User: What surface does this 77-residue minibinder cover on its target, a DUF2190 family protein from unclassified Ignavibacteria?

Target: MSISNKTYQPVQLVTIKANEDLPAFRFVNYSGNLCQTETLALGVTEVDWKDGDYASVVTLGTIIVETDSAIDVGVPVTSSDQGKAMAASGTVPVNGVALDACSGAGFIRIKLVP

Starting binder: HHSIRDRLEELLREHFGDDPDARAQLGRLAALAERADIDDDFIEQLARRIVRAFADPSYDEEAVFRKLMDIVRELRQ

Predicted structure:
């Protein structure tokens, strides 16, 4: 699987009913919504889903996630607004660990944390 | 006249039932099939895995796979 010259490997997919429109490469919570800032994710979407769809969410392996801030390789990653990704600091849920760096808004691979 | 989406829905009802997991994986396949940067072999292997995993076993698996791939090929055009 690739996007913007990045390859990722989904290992486990979980079906959840989307409770709103879910854009690709966003953190989704256990309620079928985009994650809010510093919340624990079920996983990451691989494609767009519409409100009410049975969405396929990547829950294990590597996946691309959209970012809204600078992240360095190897940094723990948490959710930001609208299910985007940001570097985790302090005592917040960790949804993955960065495999790529970004200088701000962009797309990086992460290793998902079970 | 049937849209590609309608044909996929008909195939789902006929061969996959109303299984949420099958719906999620067929939806995933359809979305990935529309992307030009996804390898044809990957799409084909994914389609075969979905049919094997979720299709009603009373139907011929190869026949269901061919029907699905007809739809997938149209999505990729």
């Amino acid at each position: 699987m690739s996007i913007s010259n990045k390859t990722y490997q989904p290992v486990q997919l979980v079906t959840i009913k989307a409770n709103e429109d879910l854009p690709a490469f966003r953190f989704v919570n256990y309620s079928g919504n985009l994650c809010q800032t510093e919340t624990l994710a079920l996983g990451v979407t691989e494609v767009d889903w519409k409100d009410g769809d049975y969405a396929s969410v990547v829950t294990l392996g590597t996946i691309i996630v959209e970012t809204d801030s600078a992240i360095d390789v190897g940094v723990p990653v948490t959710s930001s607004d609208q299910g985007k990704a940001m570097a985790a600091s302090g005592t917040v849920p960790v949804n993955g660990v960065a495999l790529d760096a970004c200088s701000g808004a962009g797309f990086i691979r992460i290793k998902l944390v079970p | 006249h049937h849209s590609i989406r309608d044909r996929l829905e008909e195939l789902l009802r006929e061969h996959f039932g109303d299984d949420p997991d099958a719906r999620a994986q067929l939806g995933r396949l359809a979305a990935l099939a529309e992307r030009a940067d996804i390898d044809d072999d990957f799409i084909e292997q994914l389609a075969r895995r979905i049919v094997r995993a979720f299709a009603d076993p009373s139907y011929d698996e190869e026949a269901v796979f061919r029907k699905l791939m007809d739809i997938v090929r149209e999505l990729r055009q």

Model: It covers a patch of strands bearing the target's Leu13, Thr15, Tyr54 and Ser56, plus loop residues Glu46, Val47 and Trp49, mainly with its second helix. All structures and outcomes here are computed, not measured. Every mutation is in the binder, and each round is compared with the baseline, the best design so far.

User: Round one puts asparagine in place of Asp21, lysine in place of Leu32 and glutamate in place of Asp37. The originals respectively hydrogen-bond to target Thr15, rest against target Met1, Glu46 and Val47, and graze target Ser2 and Ile3. What is the expected effect?

Model: Binding is expected to diminish greatly, with no reliable placement. Lysine may suit the nonpolar contact with target Val47 poorly, though its effect isn't isolated.

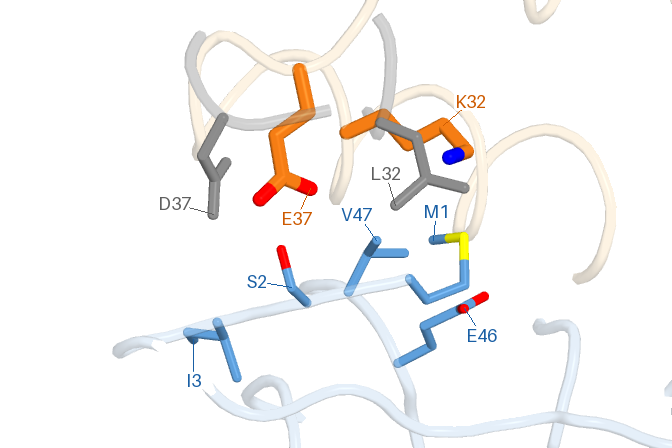
Lysine in place of Leu32 and glutamate in place of Asp37 are overlaid on the earlier pose near target Ile3 and Val47, with old side chains gray, new ones orange and target residues blue. Dashes in these pictures mark polar contacts in a single prediction; the text goes by what most predictions agree on, which may be fewer bonds.

User: Consider serine in place of His1, glutamate in place of Asp37 and alanine in place of Glu62. Only Asp37 brushes the target. Is binding preserved, improved or reduced?

Model: Improved, in the prediction, making this the baseline. Glu37 meets target Ser4, and binder Arg35 gains a hydrogen bond to target Glu46's backbone. Glutamate's longer reach may help, but so may the other mutations.

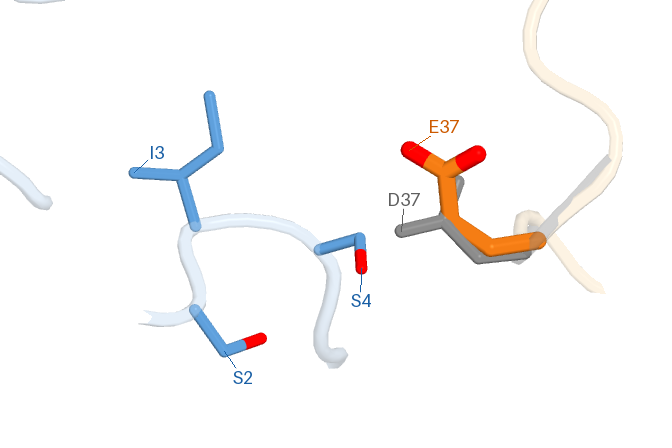
Glutamate in place of Asp37 appears near target Ser2, Ile3 and Ser4.

User: How would phenylalanine in place of Pro20, lysine in place of Arg35 and histidine in place of Glu37 change engagement? The originals contact the target's Tyr54, Glu46 backbone and Ser4, respectively.

Model: Predicted engagement weakens sharply, leaving no trustworthy pose. Losing proline's rigidity or arginine's hydrogen-bonding geometry could contribute.

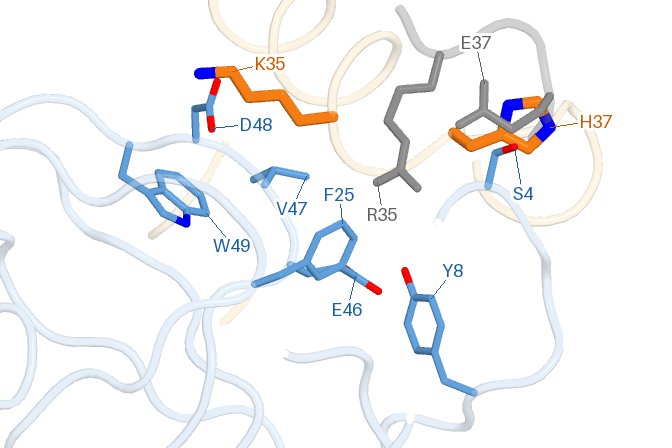
Lysine in place of Arg35 and histidine in place of Glu37 are overlaid on the earlier pose near target Ser4 and Glu46.

User: Binder Ala31 touches target Val47, Glu37 touches target Ser4, and Asp39 has no steady contact. Do glycine in place of Ala31, asparagine in place of Glu37 and proline in place of Asp39 strengthen or weaken the complex?

Model: They greatly weaken the modelled complex, and its arrangement becomes uncertain. Proline restricts the backbone and might distort the binder's loop.

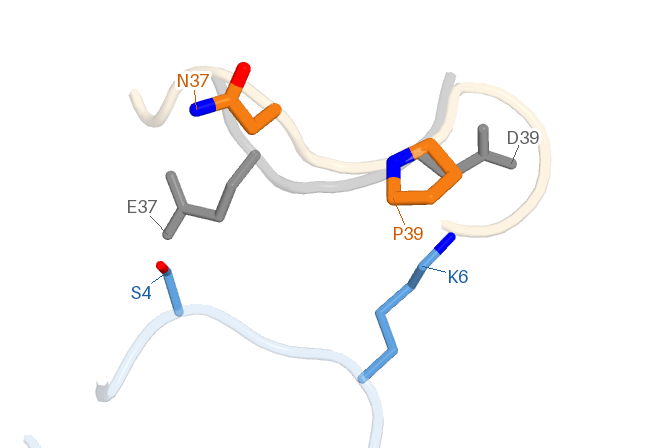
Asparagine in place of Glu37 and proline in place of Asp39 are overlaid on the earlier pose near target Ser4 and Lys6.

User: What should I expect from glutamate in place of Asp21, serine in place of Arg23 and glutamine in place of Arg35? These positions contact the target's Thr15, Tyr54 and Glu46 backbone, respectively.

Model: Binding is expected to diminish. The first two contacts survive, but Gln35 loses the backbone hydrogen bond and only grazes target Val47. Its shorter reach may account for part of the decline.

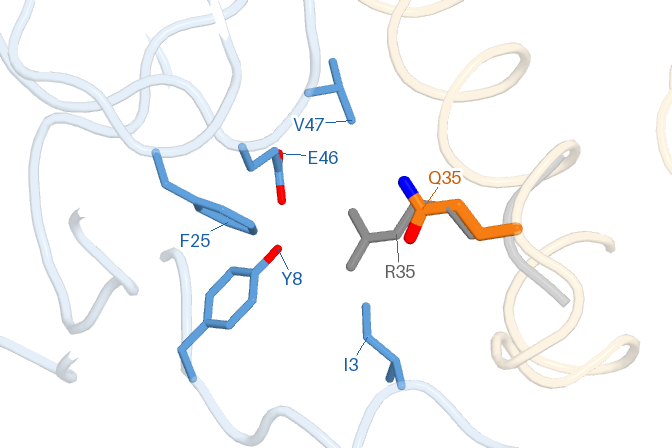
Glutamine in place of Arg35 appears near target Phe25, Glu46 and Val47.

User: Is binding preserved, improved or reduced with threonine in place of Asp21, lysine in place of Glu37 and serine in place of Asp39? The first two currently meet target Thr15 and Ser4.

Model: Greatly reduced, by prediction, with no dependable pose. Threonine may miss the bond to target Thr15, and removing three acidic side chains also changes the binder's charge considerably.

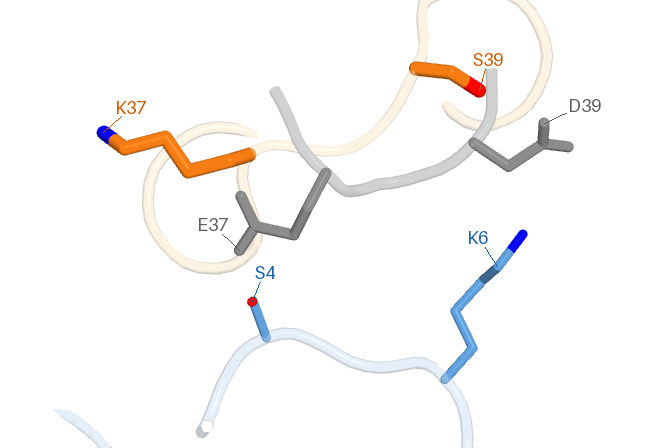
Serine in place of Asp39 and lysine in place of Glu37 are overlaid on the earlier pose near target Ser4 and Lys6.

User: How would alanine in place of Leu12, glycine in place of Ala31 and aspartate in place of Glu37 change engagement? Leu12 has no lasting contact, while the others touch target Val47 and Ser4.

Model: They strengthen predicted engagement and enter the baseline. Asp37 still meets target Ser4, Gly31 only skims target Val47, and binder Arg35 loses its backbone bond to target Glu46. These contacts don't explain the gain.

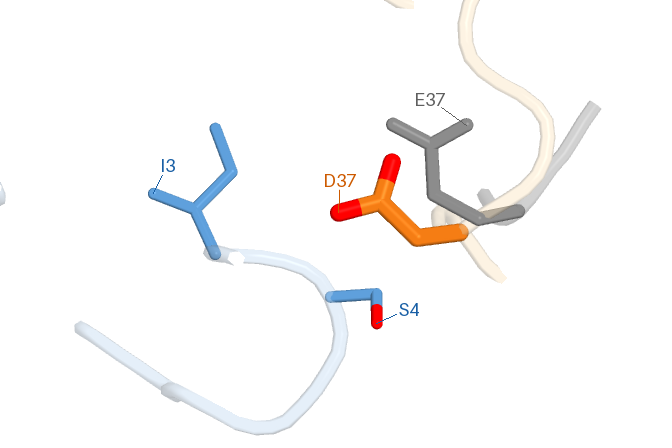
Aspartate in place of Glu37 appears near target Ile3 and Ser4.

User: Binder Pro20 touches target Tyr54, and Gln25 hydrogen-bonds to target Ser56. Binder Arg28 lies against target Leu13, Trp49 and Ser56 and forms a salt bridge with target Glu46. Do leucine in place of Pro20, methionine in place of Gln25 and histidine in place of Arg28 strengthen or weaken the complex?

Model: They weaken it severely in the prediction, and no convincing pose emerges. Methionine and the shorter, mostly neutral histidine probably cannot reproduce those polar interactions.

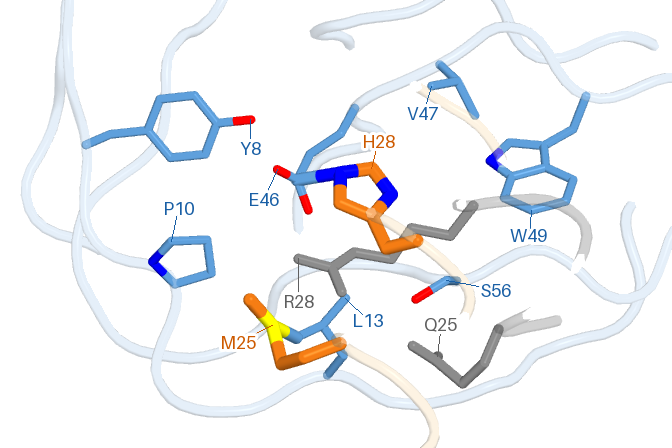
Histidine in place of Arg28 and methionine in place of Gln25 appear near target Glu46, Trp49 and Ser56.

User: What is the expected effect of alanine in place of Pro20, isoleucine in place of Asp21 and alanine in place of Arg28? Their current partners include target Tyr54, Thr15 and Glu46, respectively.

Model: Binding is expected to fall steeply, with no reliable placement. These nonpolar side chains can supply neither the hydrogen bond nor the salt bridge, a plausible cause.

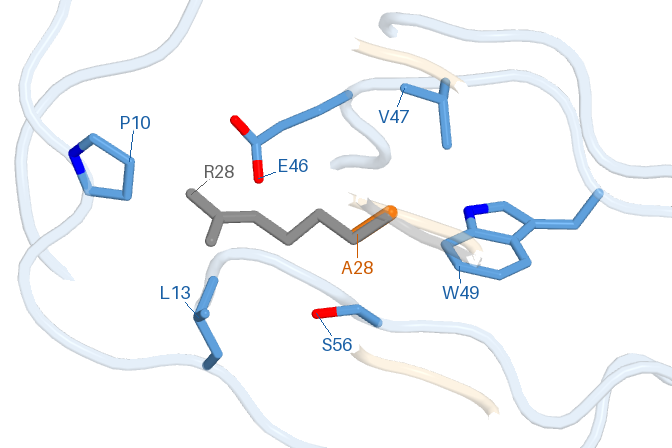
Alanine in place of Arg28 is overlaid on the earlier pose near target Leu13, Glu46 and Trp49.

User: Take asparagine in place of Pro20, leucine in place of Ala24 and methionine in place of Arg35. Pro20 meets target Tyr54, Ala24 nestles against target Thr15, Tyr54 and Ser56, and Arg35 now brushes target Tyr8, Phe25 and Glu46. Is binding preserved, improved or reduced?

Model: Predicted binding is greatly reduced, and the pose is unresolved. Leucine may be too bulky for alanine's space, although the accompanying mutations could also matter.

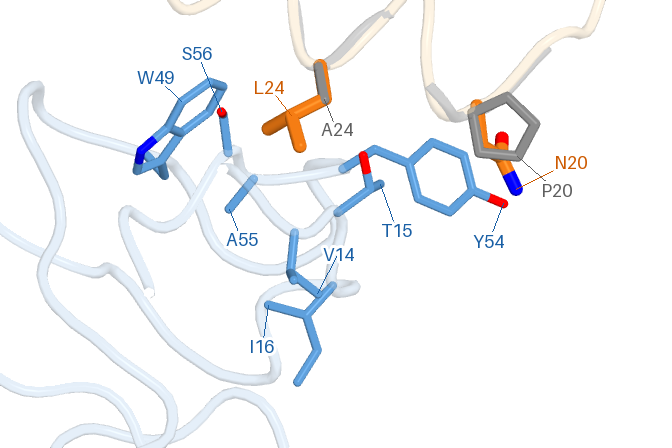
Leucine in place of Ala24 and asparagine in place of Pro20 are overlaid on the earlier pose near target Thr15, Tyr54 and Ser56.

User: How would glutamine in place of Arg28, alone, change engagement? This is the arginine that pairs with target Glu46 and lies against target Trp49.

Model: It weakens computed engagement drastically, leaving no credible pose. Here a single mutation is responsible. Glutamine is polar but shorter and uncharged, suggesting that this site needs arginine's charge, reach or both.

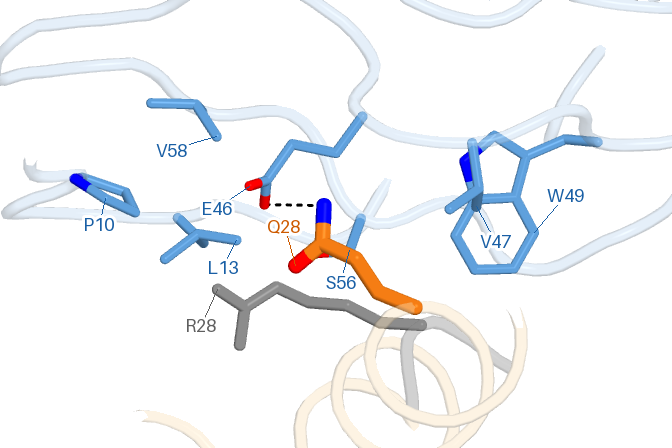
Glutamine in place of Arg28 appears near target Leu13, Glu46 and Trp49.

User: Do asparagine in place of Arg35, glutamate in place of Asp37 and valine in place of Pro57 strengthen or weaken the complex? Arg35 makes glancing contacts, Asp37 meets target Ser4, and Pro57 has no steady partner.

Model: They greatly weaken the predicted complex, whose arrangement becomes uncertain. An earlier baseline accommodates Glu37, so suspicion leans toward shortening residue 35 or losing proline's constraint on a loop.

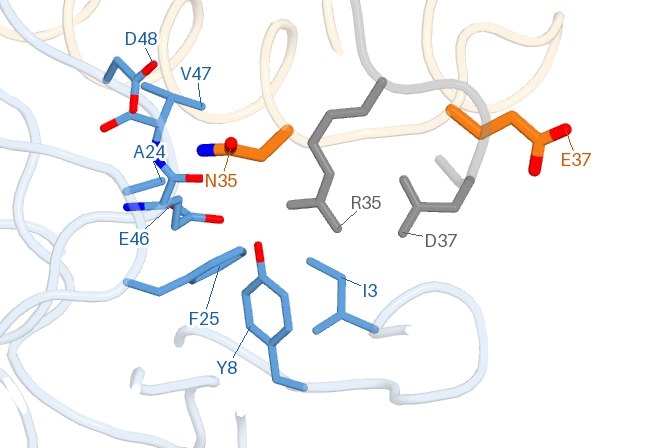
Asparagine in place of Arg35 and glutamate in place of Asp37 are overlaid on the earlier pose near target Tyr8, Phe25 and Glu46.

User: What is the expected effect of leucine in place of Glu74, a fourth-helix residue without lasting target contact?

Model: It is expected to enhance binding, and it joins the baseline. Leu74 has no lasting contact either, so the interface offers no explanation. An effect on the binder's own fold is possible.

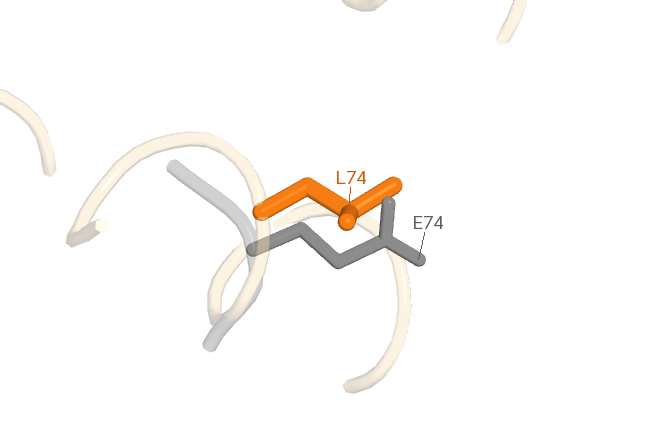
Leucine in place of Glu74 is shown with no target residue close enough to draw.

User: Is binding preserved, improved or reduced with glutamate in place of Asp37, proline in place of Asp56 and leucine in place of Pro57? Of these loop residues, only Asp37 brushes the target, at Ile3 and Ser4.

Model: Greatly reduced, in the prediction. The binder shifts, and none of the new residues holds a target contact. Moving the proline may reshape its loop and disturb the helices.

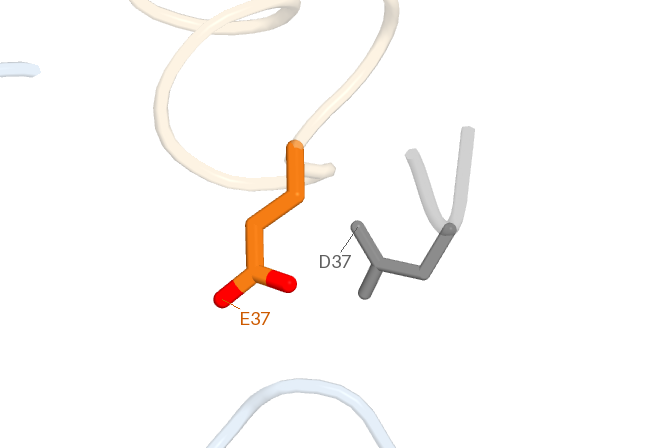
Glutamate in place of Asp37 is shown with the old binder overlaid on the new pose and no target residue nearby.

User: How would phenylalanine in place of Leu32, arginine in place of Ala55 and alanine in place of Leu75 change engagement? Only Leu32 has a steady partner, target Val47.

Model: Modelled engagement weakens sharply. The pose moves, and Phe32 loses that contact. The ring may fit poorly, or the other mutations may alter the fold.

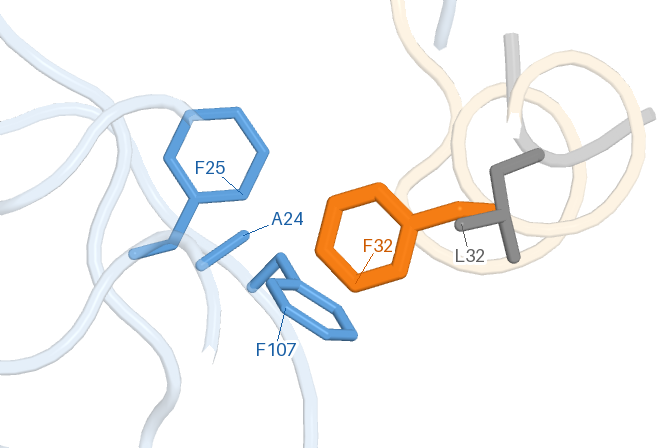
Phenylalanine in place of Leu32 appears near target Ala24, Phe25 and Phe107, with the old binder overlaid on the new pose.

User: Do lysine in place of Glu9, glutamate in place of Asp37 and alanine in place of Val64 strengthen or weaken the complex? Asp37 grazes target Ile3 and Ser4, while the others lack steady contacts.

Model: They strengthen the predicted complex, which becomes the baseline. Glu37 only brushes target Ser4, but binder Arg5 now rests against target Lys50 and forms a salt bridge with target Asp53. Binder Arg35 regains its bond to target Glu46's backbone. Reversing the charge at position 9, a helical turn from Arg5, might free that arginine to face the target, though no mutation is isolated.

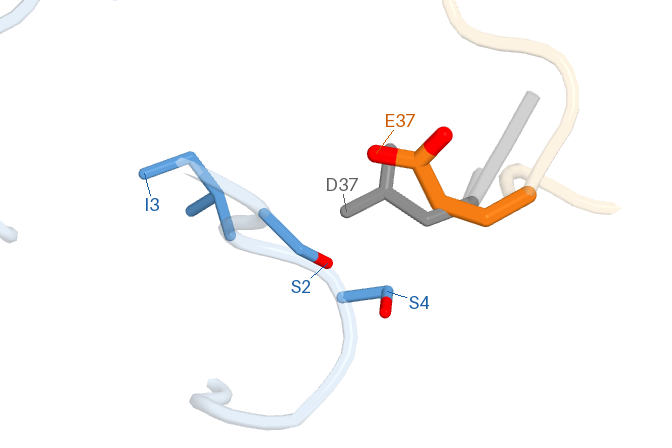
Glutamate in place of Asp37 appears beside target Ser2, Ile3 and Ser4.

User: What should I expect from tyrosine in place of Arg5, phenylalanine in place of Pro20 and phenylalanine in place of Gly31? Arg5 meets target Lys50 and Asp53, Pro20 touches target Tyr54, and Gly31 skims target Val47.

Model: Binding is expected to diminish greatly, with no dependable pose. Tyrosine cannot keep the salt bridge, and the added rings may crowd the interface.

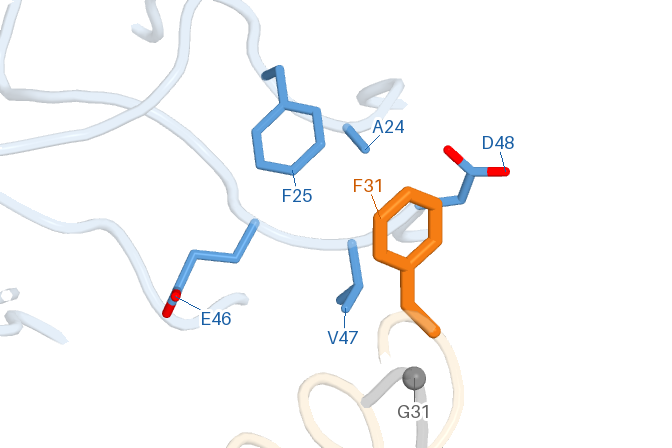
Phenylalanine in place of Gly31 appears near target Phe25, Glu46 and Val47.

User: Which design comes out best overall?

Model: The baseline from round sixteen, predicted to be far better than the start. It carries the new residues Ser1, Lys9, Ala12, Gly31, Glu37, Ala62, Ala64 and Leu74.

Final binder: SHSIRDRLKELAREHFGDDPDARAQLGRLAGLAERAEIDDDFIEQLARRIVRAFADPSYDEAAAFRKLMDIVRLLRQ

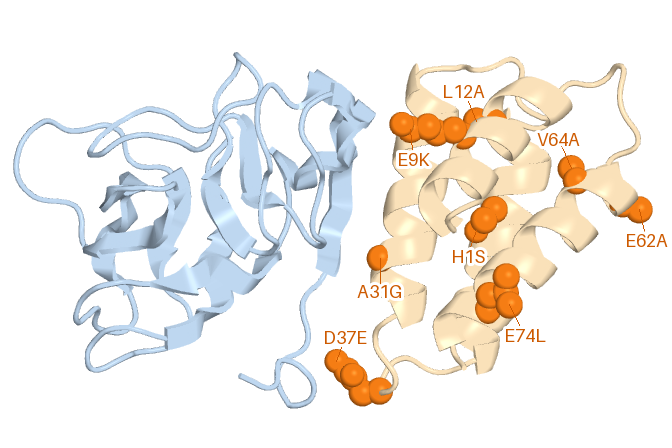
The final complex shows the target in pale blue and the binder in pale orange, with side chains that differ from the start as orange spheres.

User: What does this target want from a binder?

Model: The predictions favor a long, positive side chain at binder position 28, where arginine pairs with target Glu46 and lies against target Leu13, Trp49 and Ser56. That preference has the most direct support.

From grouped mutations, they more tentatively favor compact Pro20 and Ala24, along with Arg23, against target Tyr54. They also favor hydrogen-bonding Asp21 and Gln25 facing target Thr15 and Ser56, and aliphatic Leu32 on target Val47. Beyond the second helix, long arginines at binder positions 5 and 35 reach the target's Asp53 and Glu46 backbone. Either aspartate or glutamate can serve at binder position 37.

They disfavor replacing Arg28, and combinations that add bulk at binder positions 24, 31 or 32, replace Pro20, Asp21 or Arg35, or add or remove loop prolines. Every predicted gain keeps the second helix's main contacts while changing residues at the edge of the interface or away from it.